Side-chain replacements in a nanobody against a bacterial plasmid stabilization protein

The target was a bacterial plasmid stabilization protein: MYKIKIIPHAQKDLDQLEDRIFAKIKNEIINLSKNPRPYGAIKLSNEEGYRIKIEDYKVLYRINDKIKEIFIYRIEHRKEAYR

The starting nanobody, numbered sequentially along its chain, was: QVQLQESGGGLVQPGGSLRLSCAASGFTVRDLTMSWVRQAPGEGREWVSSIGSITGDTYYADSVKGRFTIARDNVKNTLYLLMDSLKSDDTAVYYCARIQRDTPGGIRTYWGQGTQVTVSS

Modelled complex:
């Protein structure tokens, strides 16, 4: 299984989420340890990493397969991300 | 009702060690980011360390990195700050803090009463 690390910026993003969406995002982050590239994961084209979408949010993460680690580096609202 | 009670402060010589405790009730410490914040006399609050929800990743201010360790005990519902190699600059009141996500009012921060740490030779 992969170890999940949440960097400081992403922890601040998590801290601002409402409890309901936090619970859903928490479960999806935990599931990444078992499957780092789940069916809905999309490899990013303009930066290194992947995204998964949960409702109106996206979770951005990087995978290091050599050490089996995942770094959650951003959680942001999808509709607000390009304004 | 949310309550946070810090303890374990005291007077210690430079180079000494202390363990601060924060007993929490009314919520589960694992489910929220928990923090230690300190305030020296006449100064603003300075963030010291945090332990994140979910995976429990730890974060430290540069001024304490390598000397302080944040930990939590989910069975006792208690947050700890292990302080080693204490310096006079560490003298402050130390507060345990948690956040509450609140849709109408944004994020609220709950604070304990604080515990005094004094590092003096």
């Amino acid at each position: 299984m992969y170890k999940i690390k949440i960097i400081p910026h992403a922890q601040k993003d998590l801290d601002q989420l409402e409890d309901r969406i936090f619970a859903k995002i928490k479960n999806e982050i935990i599931n990444l340890s078992k499957n780092p590239r789940p069916y809905g994961a999309i490899k990013l084209s303009n930066e290194e990493g992947y995204r998964i979408k949960i409702e109106d949010y996206k979770v951005l993460y990087r995978i290091n397969d050599k050490i089996k680690e995942i770094f959650i580096y951003r959680i942001e609202h999808r509709k607000e991300a390009y304004r | 009702q949310v309550q946070l009670q810090e303890s374990g402060g005291g007077l210690v010589q430079p180079g000494g060690s202390l363990r601060l405790s924060c007993a929490a009730s009314g919520f589960t410490v694992r489910d929220l980011t928990m923090s230690w914040v300190r305030q020296a006399p006449g100064e603003g609050r300075e963030w010291v360390s945090s332990i994140g929800s979910i995976t429990g990743d730890t974060y430290y201010a540069d001024s304490v990195k390598g000397r302080f360790t944040i930990a939590r005990d989910n069975v006792k519902n208690t947050l700890y700050l292990l302080m080693d190699s204490l310096k006079s600059d560490d003298t402050a009141v130390y507060y345990c803090a948690r956040i509450q996500r609140d849709t109408p009012g944004g994020i609220r921060t709950y604070w304990g009463q604080g515990t005094q740490v004094t590092v003096s030779s």

Every structure and every effect on binding described here was predicted by computation rather than measured.

The first step paired I54Y with Y59L in the binder's CDR2, and the short version was likely worse binding. Ile54 had rested against the target's Ile6, Leu14, Phe22 and Lys26, while Tyr59 had hydrogen-bonded to the backbone of target Ile6 and touched Pro8 and Gln11. The variant could not be placed reliably. Tyrosine may have crowded the largely nonpolar patch, and leucine lacked the hydroxyl for that hydrogen bond, but these effects were not separated. The starting design remained the current lead.

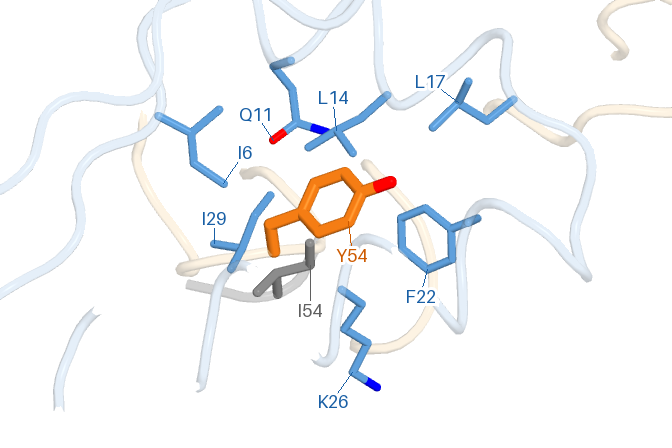
I54Y laid onto the earlier pose, with the old side chain gray, the new one orange and target residues, including Ile6, Leu14, Phe22 and Lys26, blue. The close-ups each come from a single predicted structure, whose polar contacts are dashed; some don't hold up in repeat predictions, and the text doesn't count them.

Following T55I in CDR2 with R101W and T103Y in CDR3, predicted binding was reduced. Binder Thr55 had lain against target Ile4 and Ile6, and Thr103 had grazed target Glu18. Binder Arg101 had formed a salt bridge with target Asp19, hydrogen-bonded to the Leu14 backbone and leaned on Leu17 and Phe22. No dependable pose emerged. Losing arginine's charge was one plausible cause, and all three replacements were dropped.

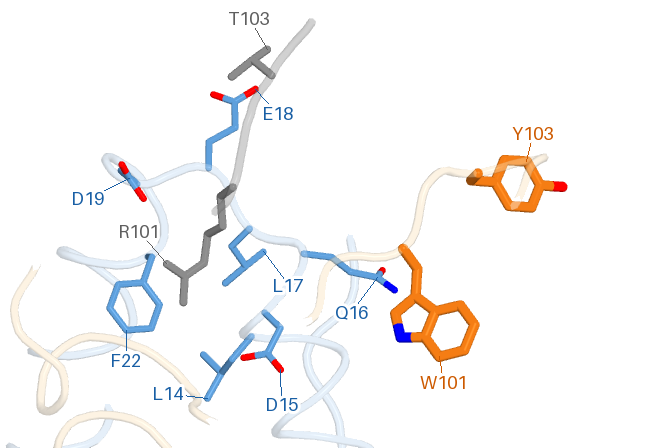
R101W and T103Y laid onto the earlier pose, beside target Leu14 to Asp19 and Phe22.

Relative to the current lead, I54Y, R101Y and T103W together weakened the modelled association. These large aromatics replaced a compact hydrophobic side chain, the salt-bridge partner of target Asp19 and a peripheral threonine. With no trustworthy placement of the variant, the loss could not be assigned to any one of them, and none was kept.

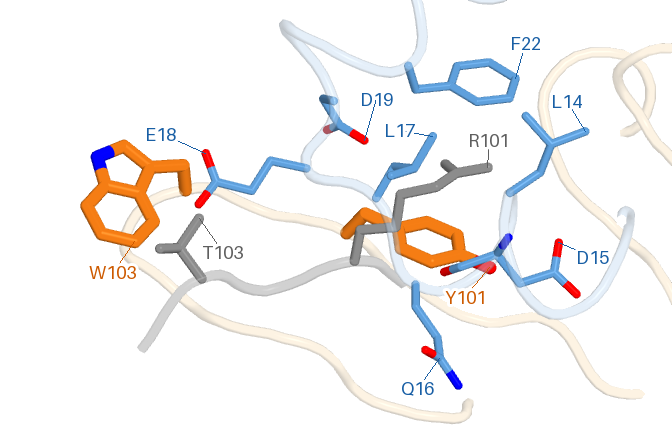
R101Y and T103W laid onto the earlier pose, near target Leu17, Glu18, Asp19 and Phe22.

With S53N in CDR2, the binder was expected to bind less readily. Ser53 had hydrogen-bonded to target Gln11 while sitting against Phe22, and the variant had no well-defined pose. Asparagine can also form hydrogen bonds, so its extra bulk or different geometry seemed the likelier problem. Serine stayed.

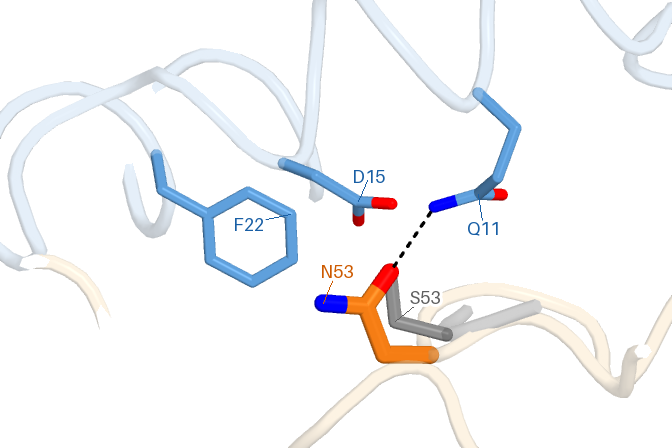
S53N with target Gln11, Asp15 and Phe22.

Within the binder's CDR3, D102R increased predicted affinity. Asp102 had made no consistent contact, whereas Arg102 lay against target Glu18 and formed a backbone-to-backbone hydrogen bond with Leu17. Exchanging a negative charge for a positive one beside the target's acidic Glu18 and Asp19 probably let the loop settle closer. This variant became the current lead.

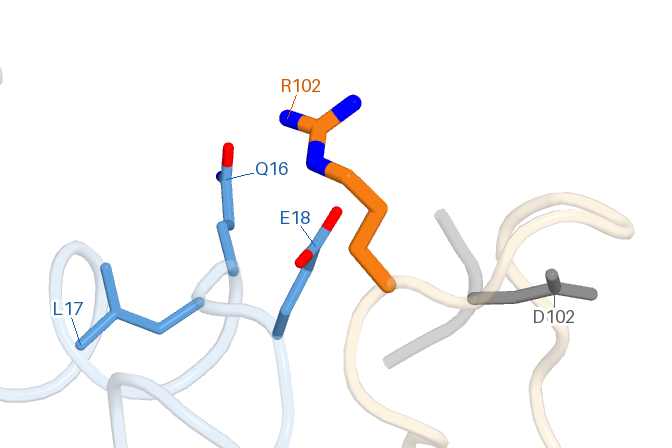
D102R with target Gln16, Leu17 and Glu18.

The variant combining I54V, T55L and Q100G showed a computed gain in affinity. Val54 kept the same target partners as isoleucine, Leu55 touched target Ile4 but no longer Ile6, and Gly100 in CDR3 brushed target Asp15. Binder Arg102 gained hydrogen bonds to the backbone and side chain of target Gln16, while Arg101 shifted its packing from target Asp15 to Asp19. Glycine's flexibility may have helped CDR3 adjust, although no replacement was isolated. All three were carried forward.

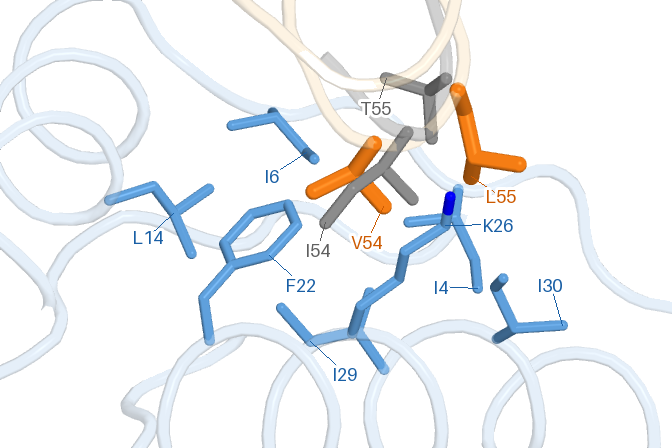
I54V and T55L among target Ile4, Ile6, Leu14, Phe22 and Lys26.

The short version for R101V was likely much worse binding. Arg101 had stretched along target Leu17, Glu18, Asp19 and Phe22, pairing its charge with Asp19. The valine variant could not be positioned with confidence and was discarded. This single replacement showed how much the position mattered, presumably because a short, neutral side chain supplied neither the reach nor the salt bridge.

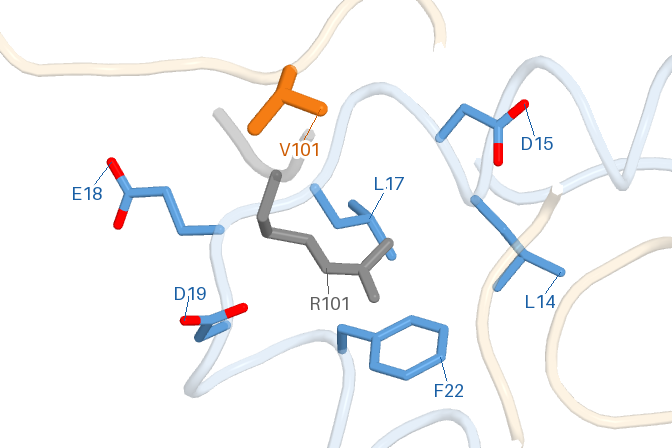
R101V laid onto the earlier pose, near target Leu17, Glu18, Asp19 and Phe22.

Following S53Y, modelled binding was sharply reduced. In the current lead, Ser53 held target Gln11 through backbone and side-chain hydrogen bonds and touched Phe22. Tyrosine gave no reliable complex and was rejected. As with asparagine, the result suggested that there was little spare room here.

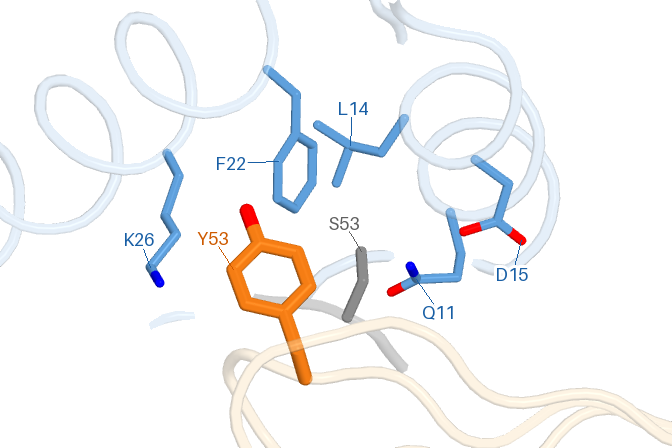
S53Y with target Gln11, Leu14, Asp15, Phe22 and Lys26.

Relative to the current lead, L55F with Y59R strengthened the predicted association. Where Leu55 had reached only target Ile4, Phe55 spread across Ile4, Ile6, Leu14, Ile29 and Ile30. Arg59 kept the contact with target Pro8 but gave up those with Ile6 and Gln11. The binder also lost Asp31's salt bridge to target Lys26, Ser53's backbone hydrogen bond to Gln11 and Val54's contact with Ile6. Covering the hydrophobic patch with a ring probably outweighed these losses, though neither replacement was tested alone. Both entered the current lead.

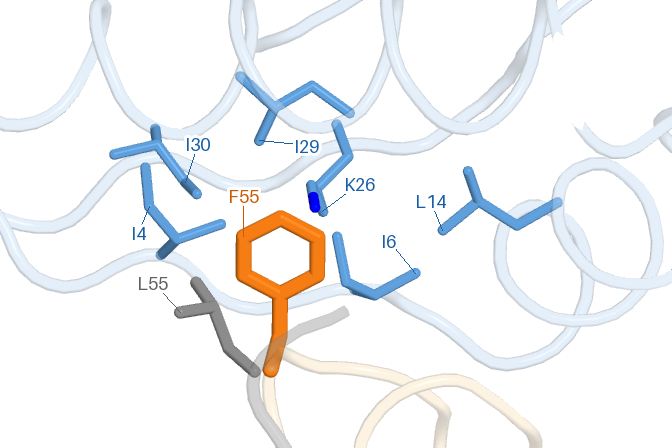
L55F among target Ile4, Ile6, Leu14, Ile29 and Ile30.

Carrying D31G in CDR1 and D57N in CDR2, the binder was predicted to bind far less readily. Asp31 by then only skimmed target Phe22, but Asp57 lay against target Lys5 and Ile6 and hydrogen-bonded to the Ile6 backbone. The variant's placement was uncertain. Each replacement removed a negative charge from the vicinity of a target lysine, which may have contributed, and both were set aside.

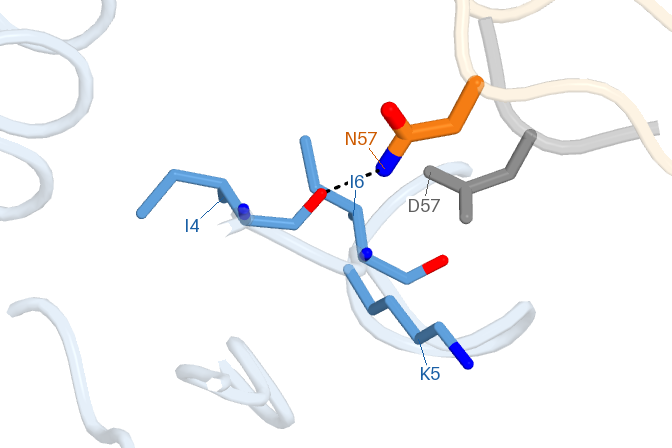
D57N with target Ile4, Lys5 and Ile6.

Within CDR1, L32Y increased the binder's computed affinity. Leu32 had made no lasting contact, and Tyr32 only just reached target Asp19. Elsewhere, binder Ile99 and Arg101 came to rest on target Asp15, and Arg101 stopped packing against Asp19 while keeping the salt bridge. So light a direct contact hardly explained the gain, and tyrosine may instead have helped position CDR3. It was retained.

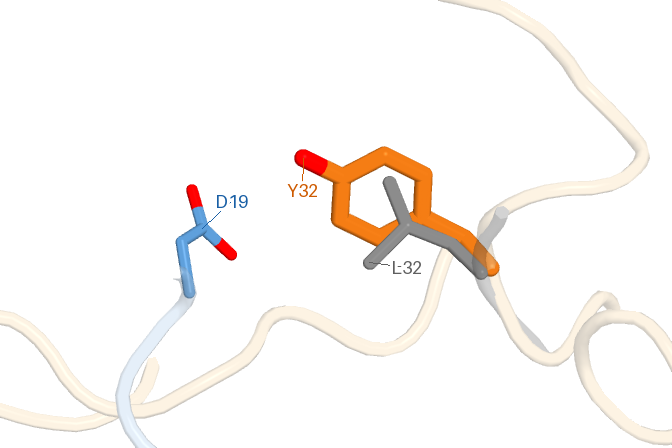
L32Y with target Asp19.

Variant G100K showed a loss in predicted affinity. Like glycine, lysine made only glancing contact with target Asp15, and binder Ile107 lost its contact with target Gln16. A positive charge near an acid was therefore not enough. The position may have mattered more for loop shape, and the current lead kept glycine.

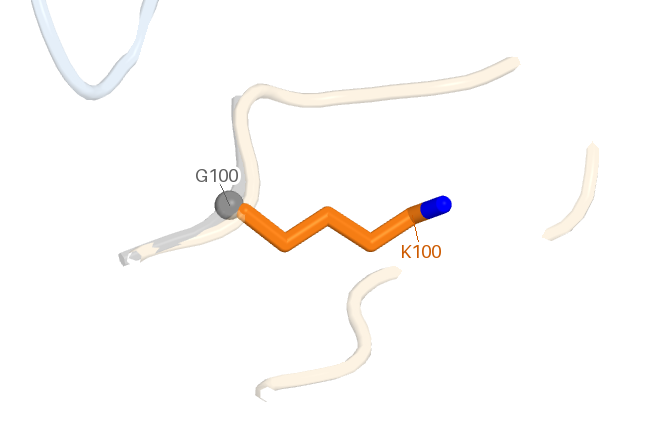
G100K, with no target residue close enough to be drawn.

For the step combining S53T and R102I, the short version was likely far worse binding. Thr53 still touched target Phe22, but a backbone hydrogen bond to Gln11 took the place of serine's side-chain bond. Ile102 lay along target Gln16, Leu17 and Glu18 and preserved the backbone pairing with Leu17, yet lost the hydrogen bond to the Gln16 backbone. The added packing apparently did not make up for the altered polar contacts and missing charge. Neither replacement was kept.

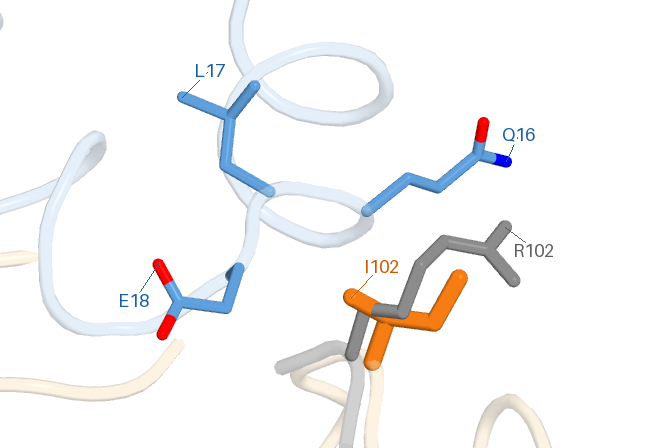
R102I with target Gln16, Leu17 and Glu18.

Following G52M, R59Y and R102P, computed binding was greatly reduced. Met52 in CDR2 pressed against target Gln11, which lost its hydrogen bond with binder Thr33. The restored Tyr59 found no stable contact, and Pro102 touched target Gln16 without arginine's hydrogen bonds, consistent with proline having no donor to offer. Binder Phe55 and Asp57 also slipped off target Ile30 and Lys5, respectively. Gains elsewhere, including binder Asp31's renewed salt bridge with target Lys26, did not rescue the combination, and the current lead stood.

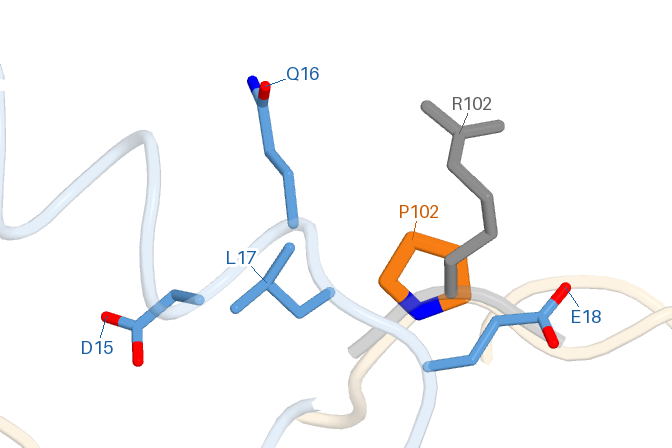
R102P with target Asp15, Gln16, Leu17 and Glu18.

Relative to the current lead, D57N alone weakened the predicted association. Asn57 still touched target Ile6 but lost the hydrogen bond to its backbone and the contact with Lys5. Binder Ser53 and Phe55 picked up target Asp15 and Leu14, respectively, while Ile99 and Ile107 let go of target Asp15 and Gln16. Because asparagine and aspartate are similar in size, the loss pointed to the carboxylate, a good hydrogen-bond acceptor and a suitable neighbor for lysine. Aspartate stayed.

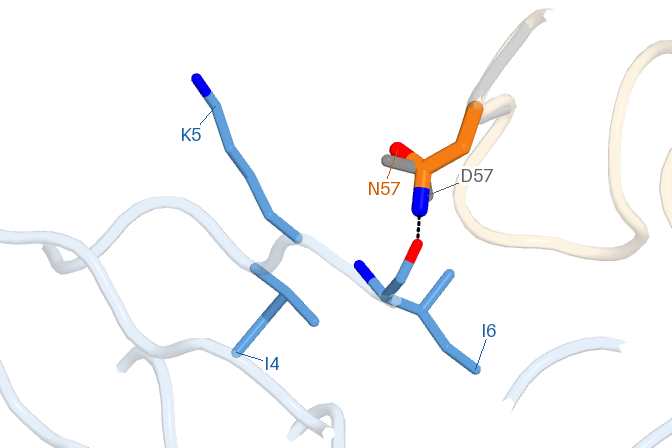
D57N beside target Ile4, Lys5 and Ile6.

With F55P, the binder was expected to bind much less readily. Pro55 retained target Ile4 and Ile6 but fell short of Ile29 and Ile30. Binder Asp57 stopped packing against target Ile6 and Arg59 left target Pro8, although Asp31 regained its salt bridge. Both the smaller hydrophobic surface and proline's constraint on the CDR2 backbone may have contributed, and phenylalanine remained.

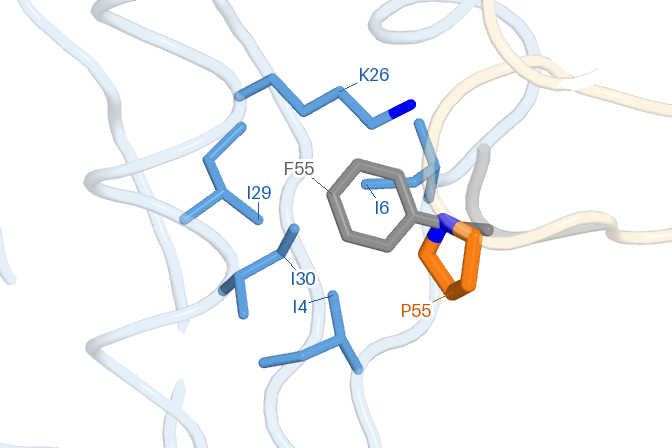
F55P among target Ile4, Ile6, Lys26, Ile29 and Ile30.

Within the binder, D57I greatly decreased modelled affinity. Ile57 touched target Ile6, Ile7, Pro8 and Gln11, but gave up Lys5 and the hydrogen bond to the Ile6 backbone. Binder Asp31 again paired with target Lys26, yet Arg59 lost target Pro8, Arg102 its backbone bond with target Leu17, and Ile107 its contact with target Gln16. Losing the polar anchor seemed to disturb both CDR2 and CDR3, and the replacement was rejected.

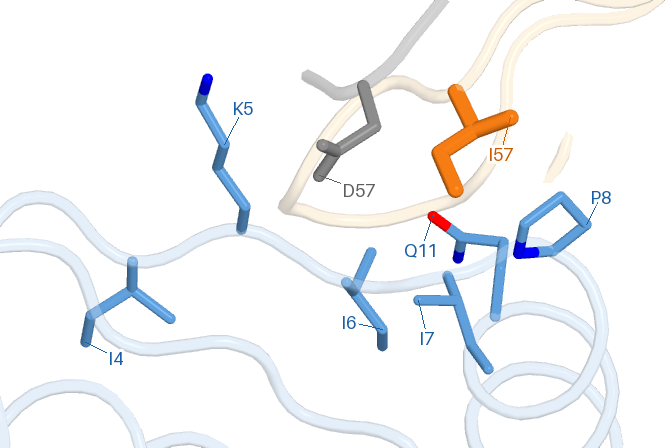
D57I with target Lys5, Ile6, Ile7, Pro8 and Gln11.

The variant with S53H and R101K showed a large loss in predicted affinity and had no credible pose. Histidine added bulk where serine had fitted against target Gln11 and Phe22. Lysine kept the positive charge but lacked the broad guanidinium group with which arginine had engaged target Asp19. Since other enlargements of binder Ser53 had fared poorly, this step could not show whether lysine alone was tolerable. Neither was adopted.

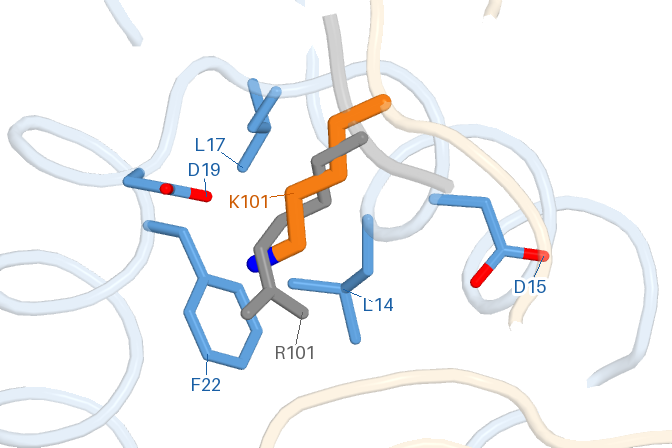
R101K with target Asp15, Leu17, Asp19 and Phe22.

The best design overall carried L32Y, I54V, T55F, Y59R, Q100G and D102R, and was predicted to bind far better than the start, with a confidently modelled interface. Its sequence was: QVQLQESGGGLVQPGGSLRLSCAASGFTVRDYTMSWVRQAPGEGREWVSSIGSVFGDTRYADSVKGRFTIARDNVKNTLYLLMDSLKSDDTAVYYCARIGRRTPGGIRTYWGQGTQVTVSS

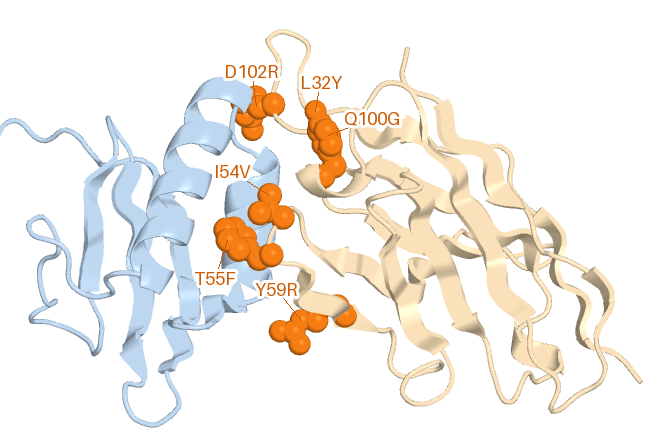
The whole final complex, with the target pale blue, the binder pale orange and side chains that differ from the start as orange spheres.

The predictions favored a binder that engaged this target mainly through CDR2 and CDR3. In CDR2, they preferred a large hydrophobic ring at position 55 over target Ile4, Ile6, Ile29 and Ile30, a compact aliphatic residue at 54 against target Phe22 and Lys26, and aspartate at 57 beside target Lys5 and the Ile6 backbone. A small serine at 53 hydrogen-bonded to target Gln11, supported by binder Thr33 in CDR1, which bonded to target Gln11 and Asp15.

In CDR3, they favored arginine at 101 for the salt bridge with target Asp19, and arginine at 102 for hydrogen bonds to the target backbone at Gln16 and Leu17. Binder Tyr32 and Gly100 seemed to help indirectly, while the separate worth of Val54 and Arg59 remained unknown. The predictions argued against enlarging position 53, removing the carboxylate at 57, placing proline at 55 and giving up Arg101. Tyrosine at 54 and isoleucine or proline at 102 were also disfavored, although these were tried only alongside other replacements.